Biochemist: The target is a DUF4259 domain-containing protein from Bacillales: MGAWGIKAMESDEGLDLLGVIKELLPCETVDLSELMAKLRADDFLYDETVLGLAELYLEFQENGGWDYDYEEEERSLKQVRAFTADRAALEALLQHLKDIWNDIEEGSGERDLVELWQESSSWDEWRAHVQQLMEKLDARLVQER

The starting minibinder is: SKKIERRIKKFEKRLNMRVKLLERRIEAAGGNKEKIAKLIIDFIEDDAKLIEKFIDRIMKMLQ

Predicted structure:
Amino acid sequence: MGAWGIKAMESDEGLDLLGVIKELLPCETVDLSELMAKLRADDFLYDETVLGLAELYLEFQENGGWDYDYEEEERSLKQVRAFTADRAALEALLQHLKDIWNDIEEGSGERDLVELWQESSSWDEWRAHVQQLMEKLDARLVQER
Amino acid sequence: SKKIERRIKKFEKRLNMRVKLLERRIEAAGGNKEKIAKLIIDFIEDDAKLIEKFIDRIMKMLQ
Repeated sequence: MGAWGIKAMESDEGLDLLGVIKELLPCETVDLSELMAKLRADDFLYDETVLGLAELYLEFQENGGWDYDYEEEERSLKQVRAFTADRAALEALLQHLKDIWNDIEEGSGERDLVELWQESSSWDEWRAHVQQLMEKLDARLVQER
Repeated sequence: SKKIERRIKKFEKRLNMRVKLLERRIEAAGGNKEKIAKLIIDFIEDDAKLIEKFIDRIMKMLQ
């Protein structure tokens, strides 16, 4: 639904998620726990947006920032200098990804997101992407011990 | 039918969140009429596309 790639940030829901982050601006630090709480209060914390959060968090850690266009805006995402997360927030994010993965493996299709991608020609690519996000998040939690 | 109900409820929540975002952006525009008009136009155009895509998905489920 409204996607131009397999990543959650390559979708209309990804654009909406950026919009929520921009409401926190101006700020130099975005905190994952606070962002998740804001999304939850708006009923905007579900499978697609959880994947988007994982993508945003990992992209920031890997690249030091985001490269999403937002023309002519005073609230540029480039002002964000840190995307922080405590251990509990990362564990909650990873657990949600694991719940999605369990539905993938069981083949039950109870999650609308999983059913949507099962019917797509990009199913294998999408599965691999979800697995990669889980692996990267797990690796970060292990290193923080 | 239970699957369709879940998808309709999820889509409704998404549209409600988008209205909340629009309201906050309009408030932040501080009375700038050109910015407010653009926000509303973009919202209407984007929502029309989202609704059209959602209807297509539901129609496929009803085959």

Structural biologist: Nothing here is measured; structures and binding effects alike come from a prediction model.

Biochemist: Is predicted binding stronger or weaker with F11H, M17L, R25L and A28S together?

Structural biologist: Weaker. In the parent, our best design so far, M17 rests against target D16 and F44, A28 grazes target R75, and F11 and R25 make no lasting contact. The mutant cannot be placed reliably, and no single substitution can be blamed.

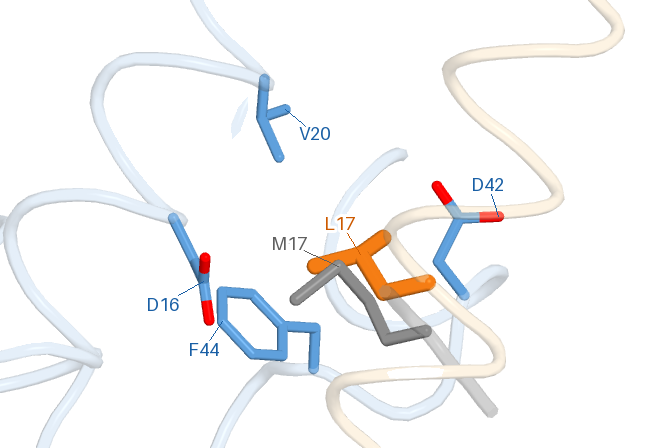
M17L near target D16, V20, D42 and F44, with the old side chain gray, the new one orange and target residues blue. Throughout, dashed lines are the polar contacts of just the one model drawn; the text counts only contacts that most of the models share.

Biochemist: Is L50K a tighter or looser binder in the model?

Structural biologist: Neither, so the parent stays. On the binder's second helix, L50 lies against target D12, and lysine adds a salt bridge there. Binder K13 also pairs with target D43, while binder K53 leaves target G2. The new charge pairs bring no clear net gain.

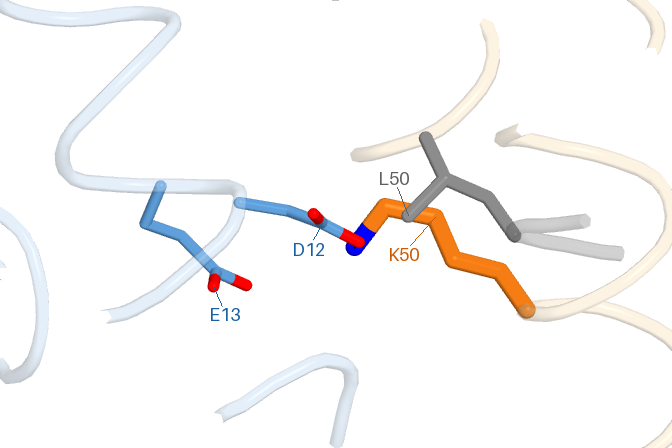
L50K beside target D12 and E13.

Biochemist: Is K3R predicted to be better, worse or the same?

Structural biologist: About the same, and we leave it out. At the start of the first helix, arginine keeps lysine's salt bridge to target E115 but loses the close packing. Either positive side chain seems to serve.

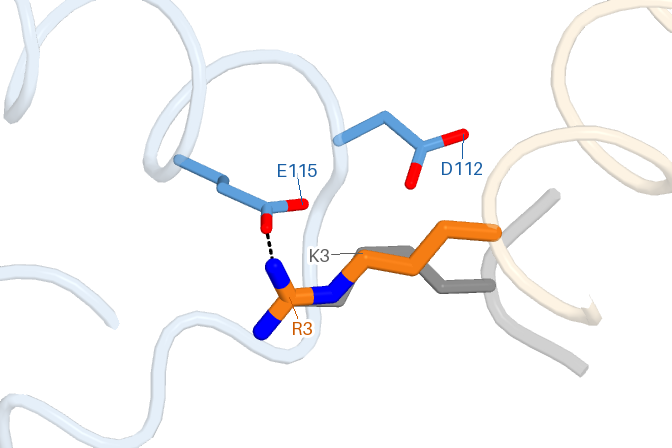
K3R with target D112 and E115.

Biochemist: Does R7H make it a worse binder?

Structural biologist: Yes, the model expects worse binding and finds no dependable pose. The parent's R7 lies against target D112 and forms salt bridges with it and E115. Histidine is shorter and mostly uncharged, so it probably cannot replace those links.

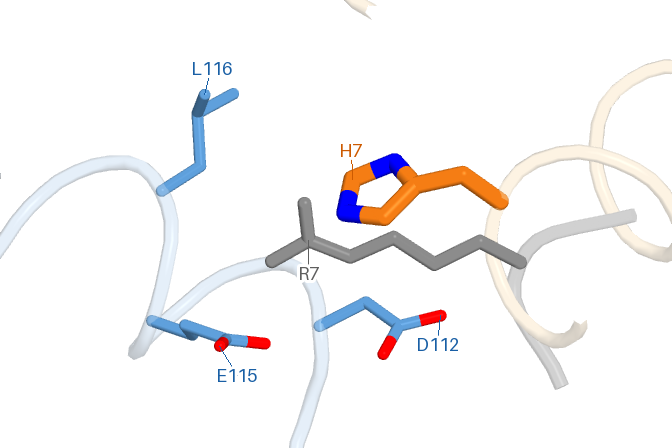
R7H near target D112, E115 and L116.

Biochemist: Should I prioritize L21Y?

Structural biologist: No, predicted binding falls. L21, further along the first helix, sits against target V20 and E23. A bulky, rigid ring may fit poorly against that target helix, though the mutant's placement is too uncertain to show it.

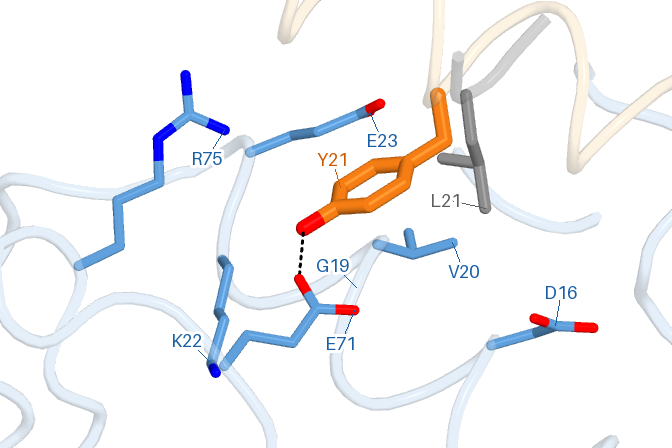
L21Y among target D16, G19, V20, K22, E23, E71 and R75.

Biochemist: Does R7K weaken binding?

Structural biologist: Yes, in the prediction, and the pose becomes unreliable. Lysine keeps the charge, so with the histidine result this suggests that target D112 and E115 favor arginine's reach and its broad hydrogen-bonding tip.

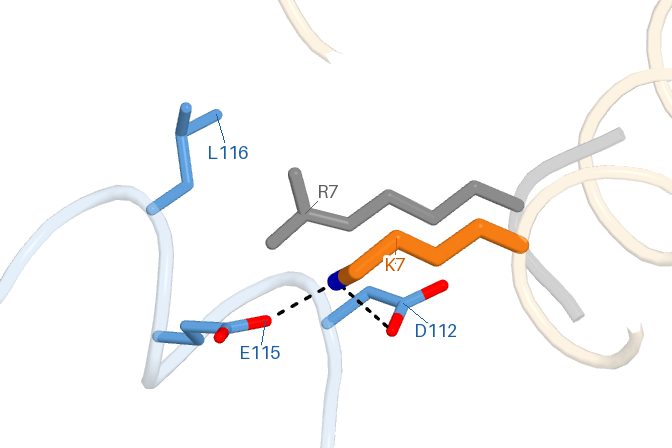
R7K alongside target D112, E115 and L116.

Biochemist: And R14H: stronger or weaker?

Structural biologist: Much stronger in the model, and it becomes the parent. In the middle of the first helix, R14 touches target D12 and E13 and forms salt bridges with E13 and D16. Histidine gives up those bridges but keeps the packing, adds contact with target F44 and hydrogen-bonds to D16. Nearby, binder K10 settles against target E48 and binder K13 pairs with target D43, although binder R7 loses its bridge to target D112. I infer that a compact polar ring lets this stretch seat better.

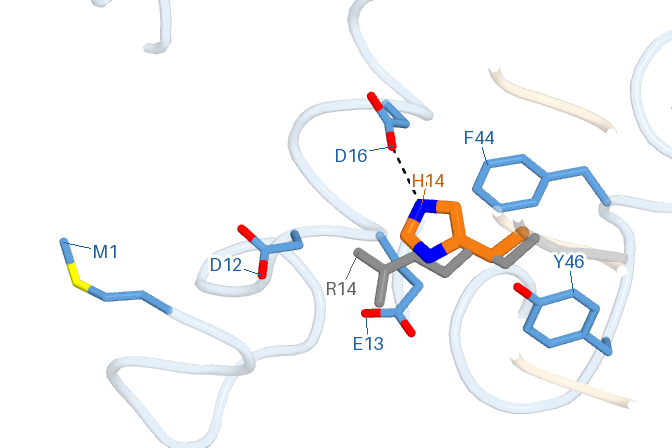
R14H surrounded by target M1, D12, E13, D16, F44 and Y46.

Biochemist: Against that new parent, is K49R tighter or looser?

Structural biologist: Neither; predicted affinity about matches, and the parent stands. This second-helix position makes no steady contact with the target as either lysine or arginine.

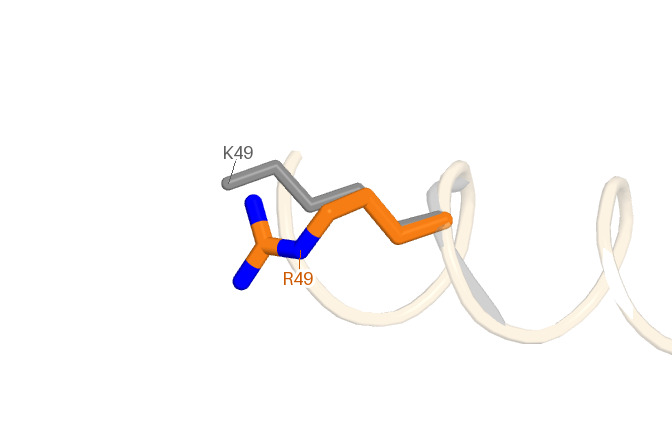
K49R, with no target residue close enough to draw.

Biochemist: Is the mutant with K10Y, H14W, K53L and R57Y better, worse or the same?

Structural biologist: Far worse by prediction, with no trustworthy pose. It removes K10's salt bridges to target E48 and D112, K53's to target D12, and H14's hydrogen bond to target D16; R57 only brushes the target. Large or oily side chains probably suit this acidic surface poorly, but their effects cannot be separated.

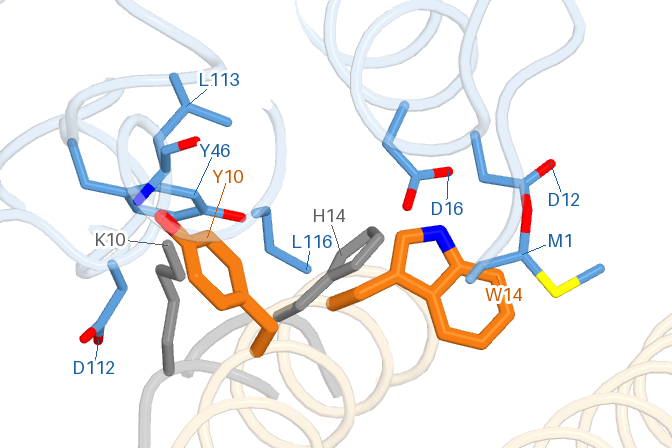
K10Y and H14W near target M1, D12, D16, Y46, D112, L113 and L116.

Biochemist: Is it a worse binder after R57Q?

Structural biologist: No, it is expected to bind about the same, so it is not adopted. Arginine only skims target G2 and L116, whereas glutamine touches target M1 and hydrogen-bonds to its backbone. Elsewhere, binder R7 switches its salt bridge from target E115 to D112, and binder R6 loses its own to D112. The gains and losses may cancel.

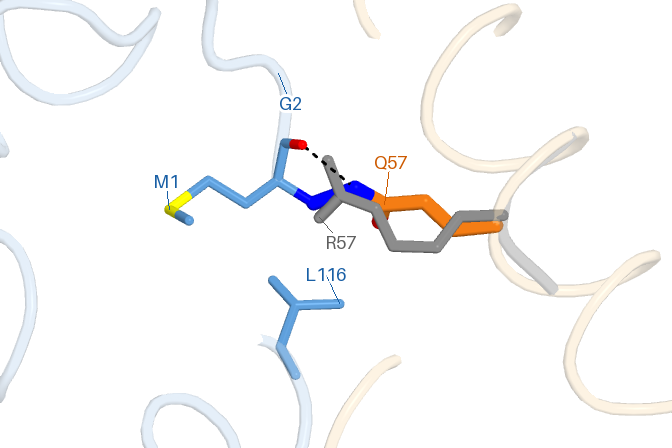
R57Q beside target M1, G2 and L116.

Biochemist: Should I prioritize the combination of K10I, R25S, A28G and L50Y?

Structural biologist: No, computed binding drops sharply. Isoleucine at 10 still touches target Y46 but cannot form lysine's salt bridges to E48 and D112. Binder positions 25 and 28 lose only glancing contacts, and tyrosine at 50 lies on target D12 as leucine does. Losing K10's charge is a plausible cause, though it is not tested alone.

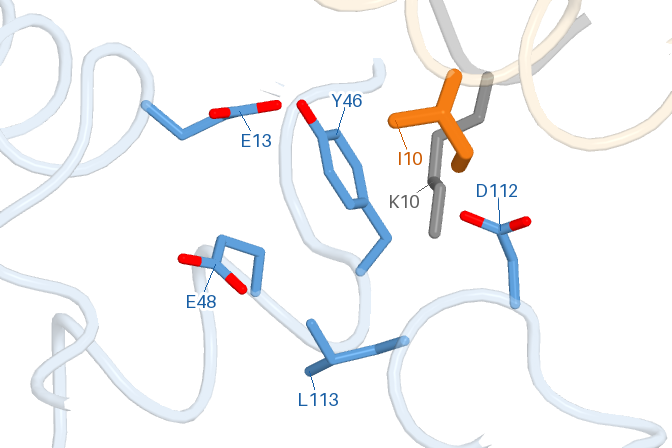
K10I among target E13, Y46, E48, D112 and L113.

Biochemist: Do M17V, L21M, K49R and R57Q together weaken binding?

Structural biologist: No, predicted binding is stronger, and all four pass into the new parent. Valine at 17 keeps methionine's contacts with target D42 and F44 but leaves D16. Methionine at 21 lies across target D16, G19 and V20, where leucine meets G19 and E23. Binder H14 now packs against target D16 too. Binder Q57 bonds to the backbone of target M1, and R49 stays clear of the target. Since K49R and R57Q each change little alone, I suspect repacking at 17 and 21, but no mutant isolates it.

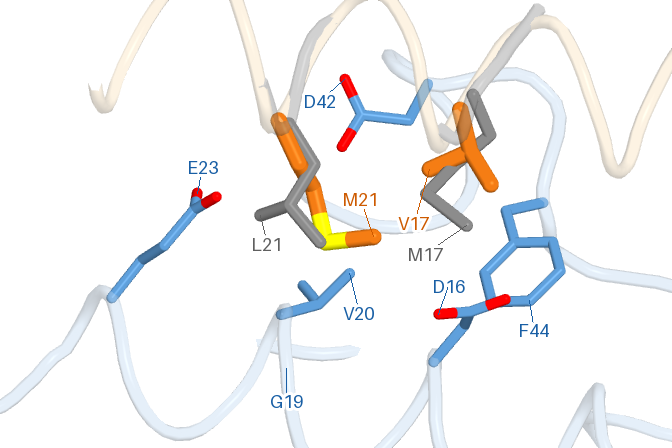
M17V and L21M facing target D16, G19, V20, E23, D42 and F44.

Biochemist: Which word fits K53R, stronger or weaker?

Structural biologist: Weaker, as modelled, so lysine stays. Arginine keeps the salt bridge to target D12 and adds contact with G2. However, binder K10 stops packing on target D112, and binder K20 loses its hydrogen bond to the backbone of target A41. The larger group may nudge the first helix out of place.

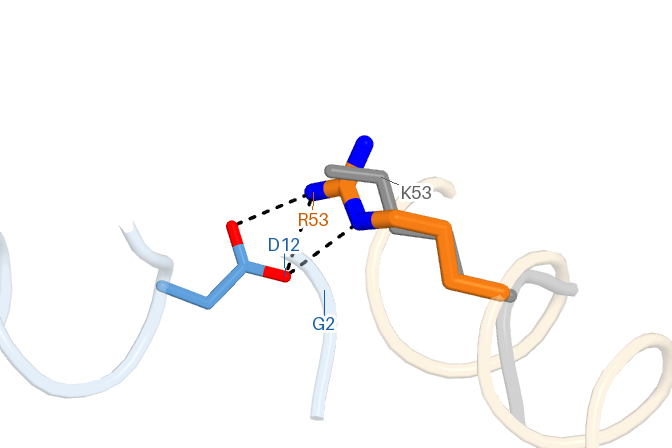
K53R with target G2 and D12.

Biochemist: Is the mutant with H14R, M21L, R49K and Q57R tighter or looser?

Structural biologist: Far looser in the prediction, with no convincing placement. These reversions leave only V17 changed from the start, removing the side chains that meet target D16 from positions 14 and 21 and target M1 from 57. That fits histidine's earlier advantage at 14, though the other reversions may contribute.

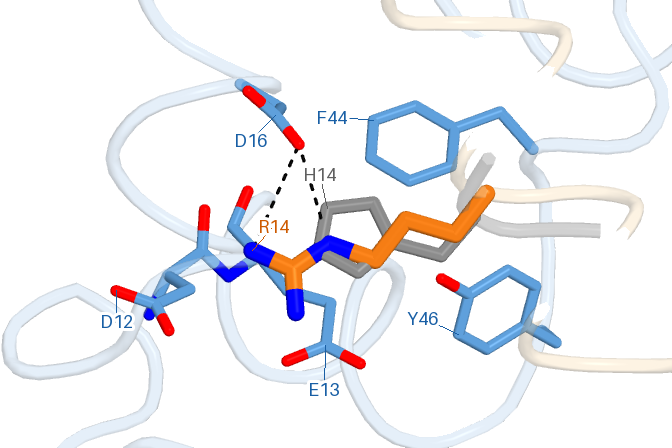
H14R near target D12, E13, D16, F44 and Y46.

Biochemist: Are R7K, K35N, K53R and F54L together better, worse or the same?

Structural biologist: Much worse, the model says. Lysine at 7 loses arginine's salt bridge to target D112 and merely grazes M1 and L116, and binder K10 loses D112 as well. Arginine at 53 keeps its bridge to target D12 and spreads onto G2 and W4, while binder positions 35 and 54 have little or no target contact. R7K and K53R are each unfavorable alone, so both are suspects.

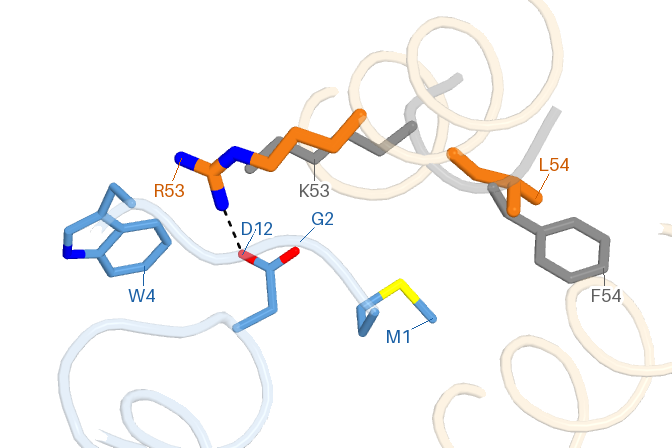
K53R and F54L near target M1, G2, W4 and D12.

Biochemist: Is it a worse binder with K13H, V17R, M21H and Q57W?

Structural biologist: Yes, predicted binding is far worse, and the pose is unresolved. In the parent, K13 pairs with target D43, V17 and M21 cover the patch around target F44 and V20, and Q57 bonds to target M1. Putting charged or polar groups on that partly hydrophobic patch may be costly, but any of the four could be responsible.

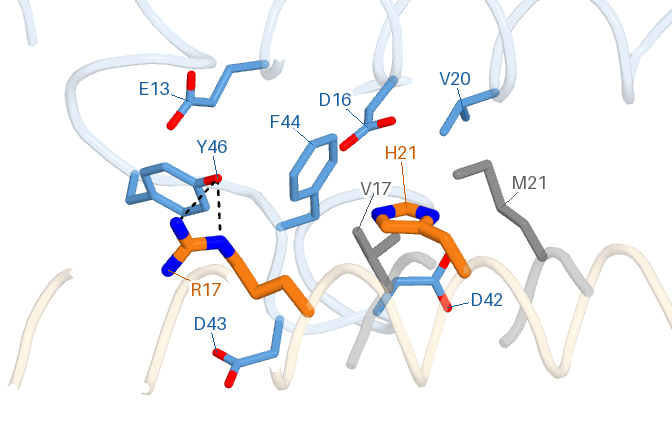
V17R and M21H facing target E13, D16, V20, D42, D43, F44 and Y46.

Biochemist: Which design comes out best overall?

Structural biologist: The one carrying R14H, M17V, L21M, K49R and R57Q. It is predicted to bind far better than the start, with a confidently modelled interface. Its sequence is: SKKIERRIKKFEKHLNVRVKMLERRIEAAGGNKEKIAKLIIDFIEDDARLIEKFIDQIMKMLQ

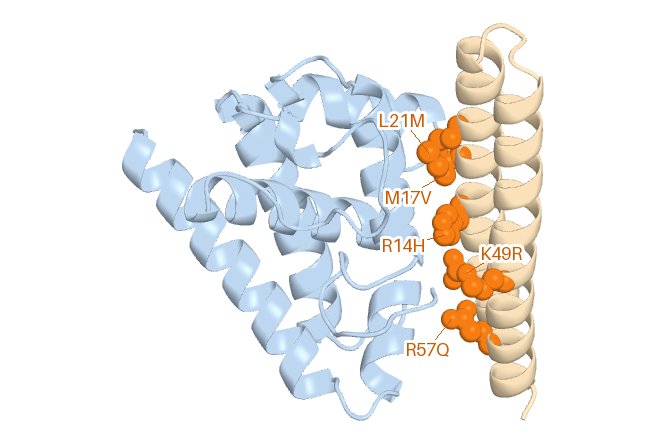
The final complex, with the target pale blue, the binder pale orange and side chains that differ from the start as orange spheres.

Biochemist: So what does this target want from a binder?

Structural biologist: The predictions favor a helix that lines the acidic surface with positive side chains around a snug, largely uncharged center. That center has histidine at 14, hydrogen-bonded to target D16 and touching F44, the clearest single gain. Beside it, valine at 17 and methionine at 21 cover target F44 and V20, though their support comes from a combined mutant.

On one side, the model favors arginine at 7 for target D112, lysine at 10 for E48 and D112, and lysine at 13 for D43. On the other, binder R18, R24 and R25 pair with target D16, D42 and E23, but are not tested individually. The second helix contributes lysine at 53 for target D12. Positions 3, 49, 50 and 57 tolerate the single substitutions tried.

The predictions argue against histidine or lysine at 7, arginine at 14 or 53, tyrosine at 21 and, less directly, losing the charge at 10. Even on this acidic target, an extra salt bridge is no guarantee of better predicted binding; the side chain also has to fit.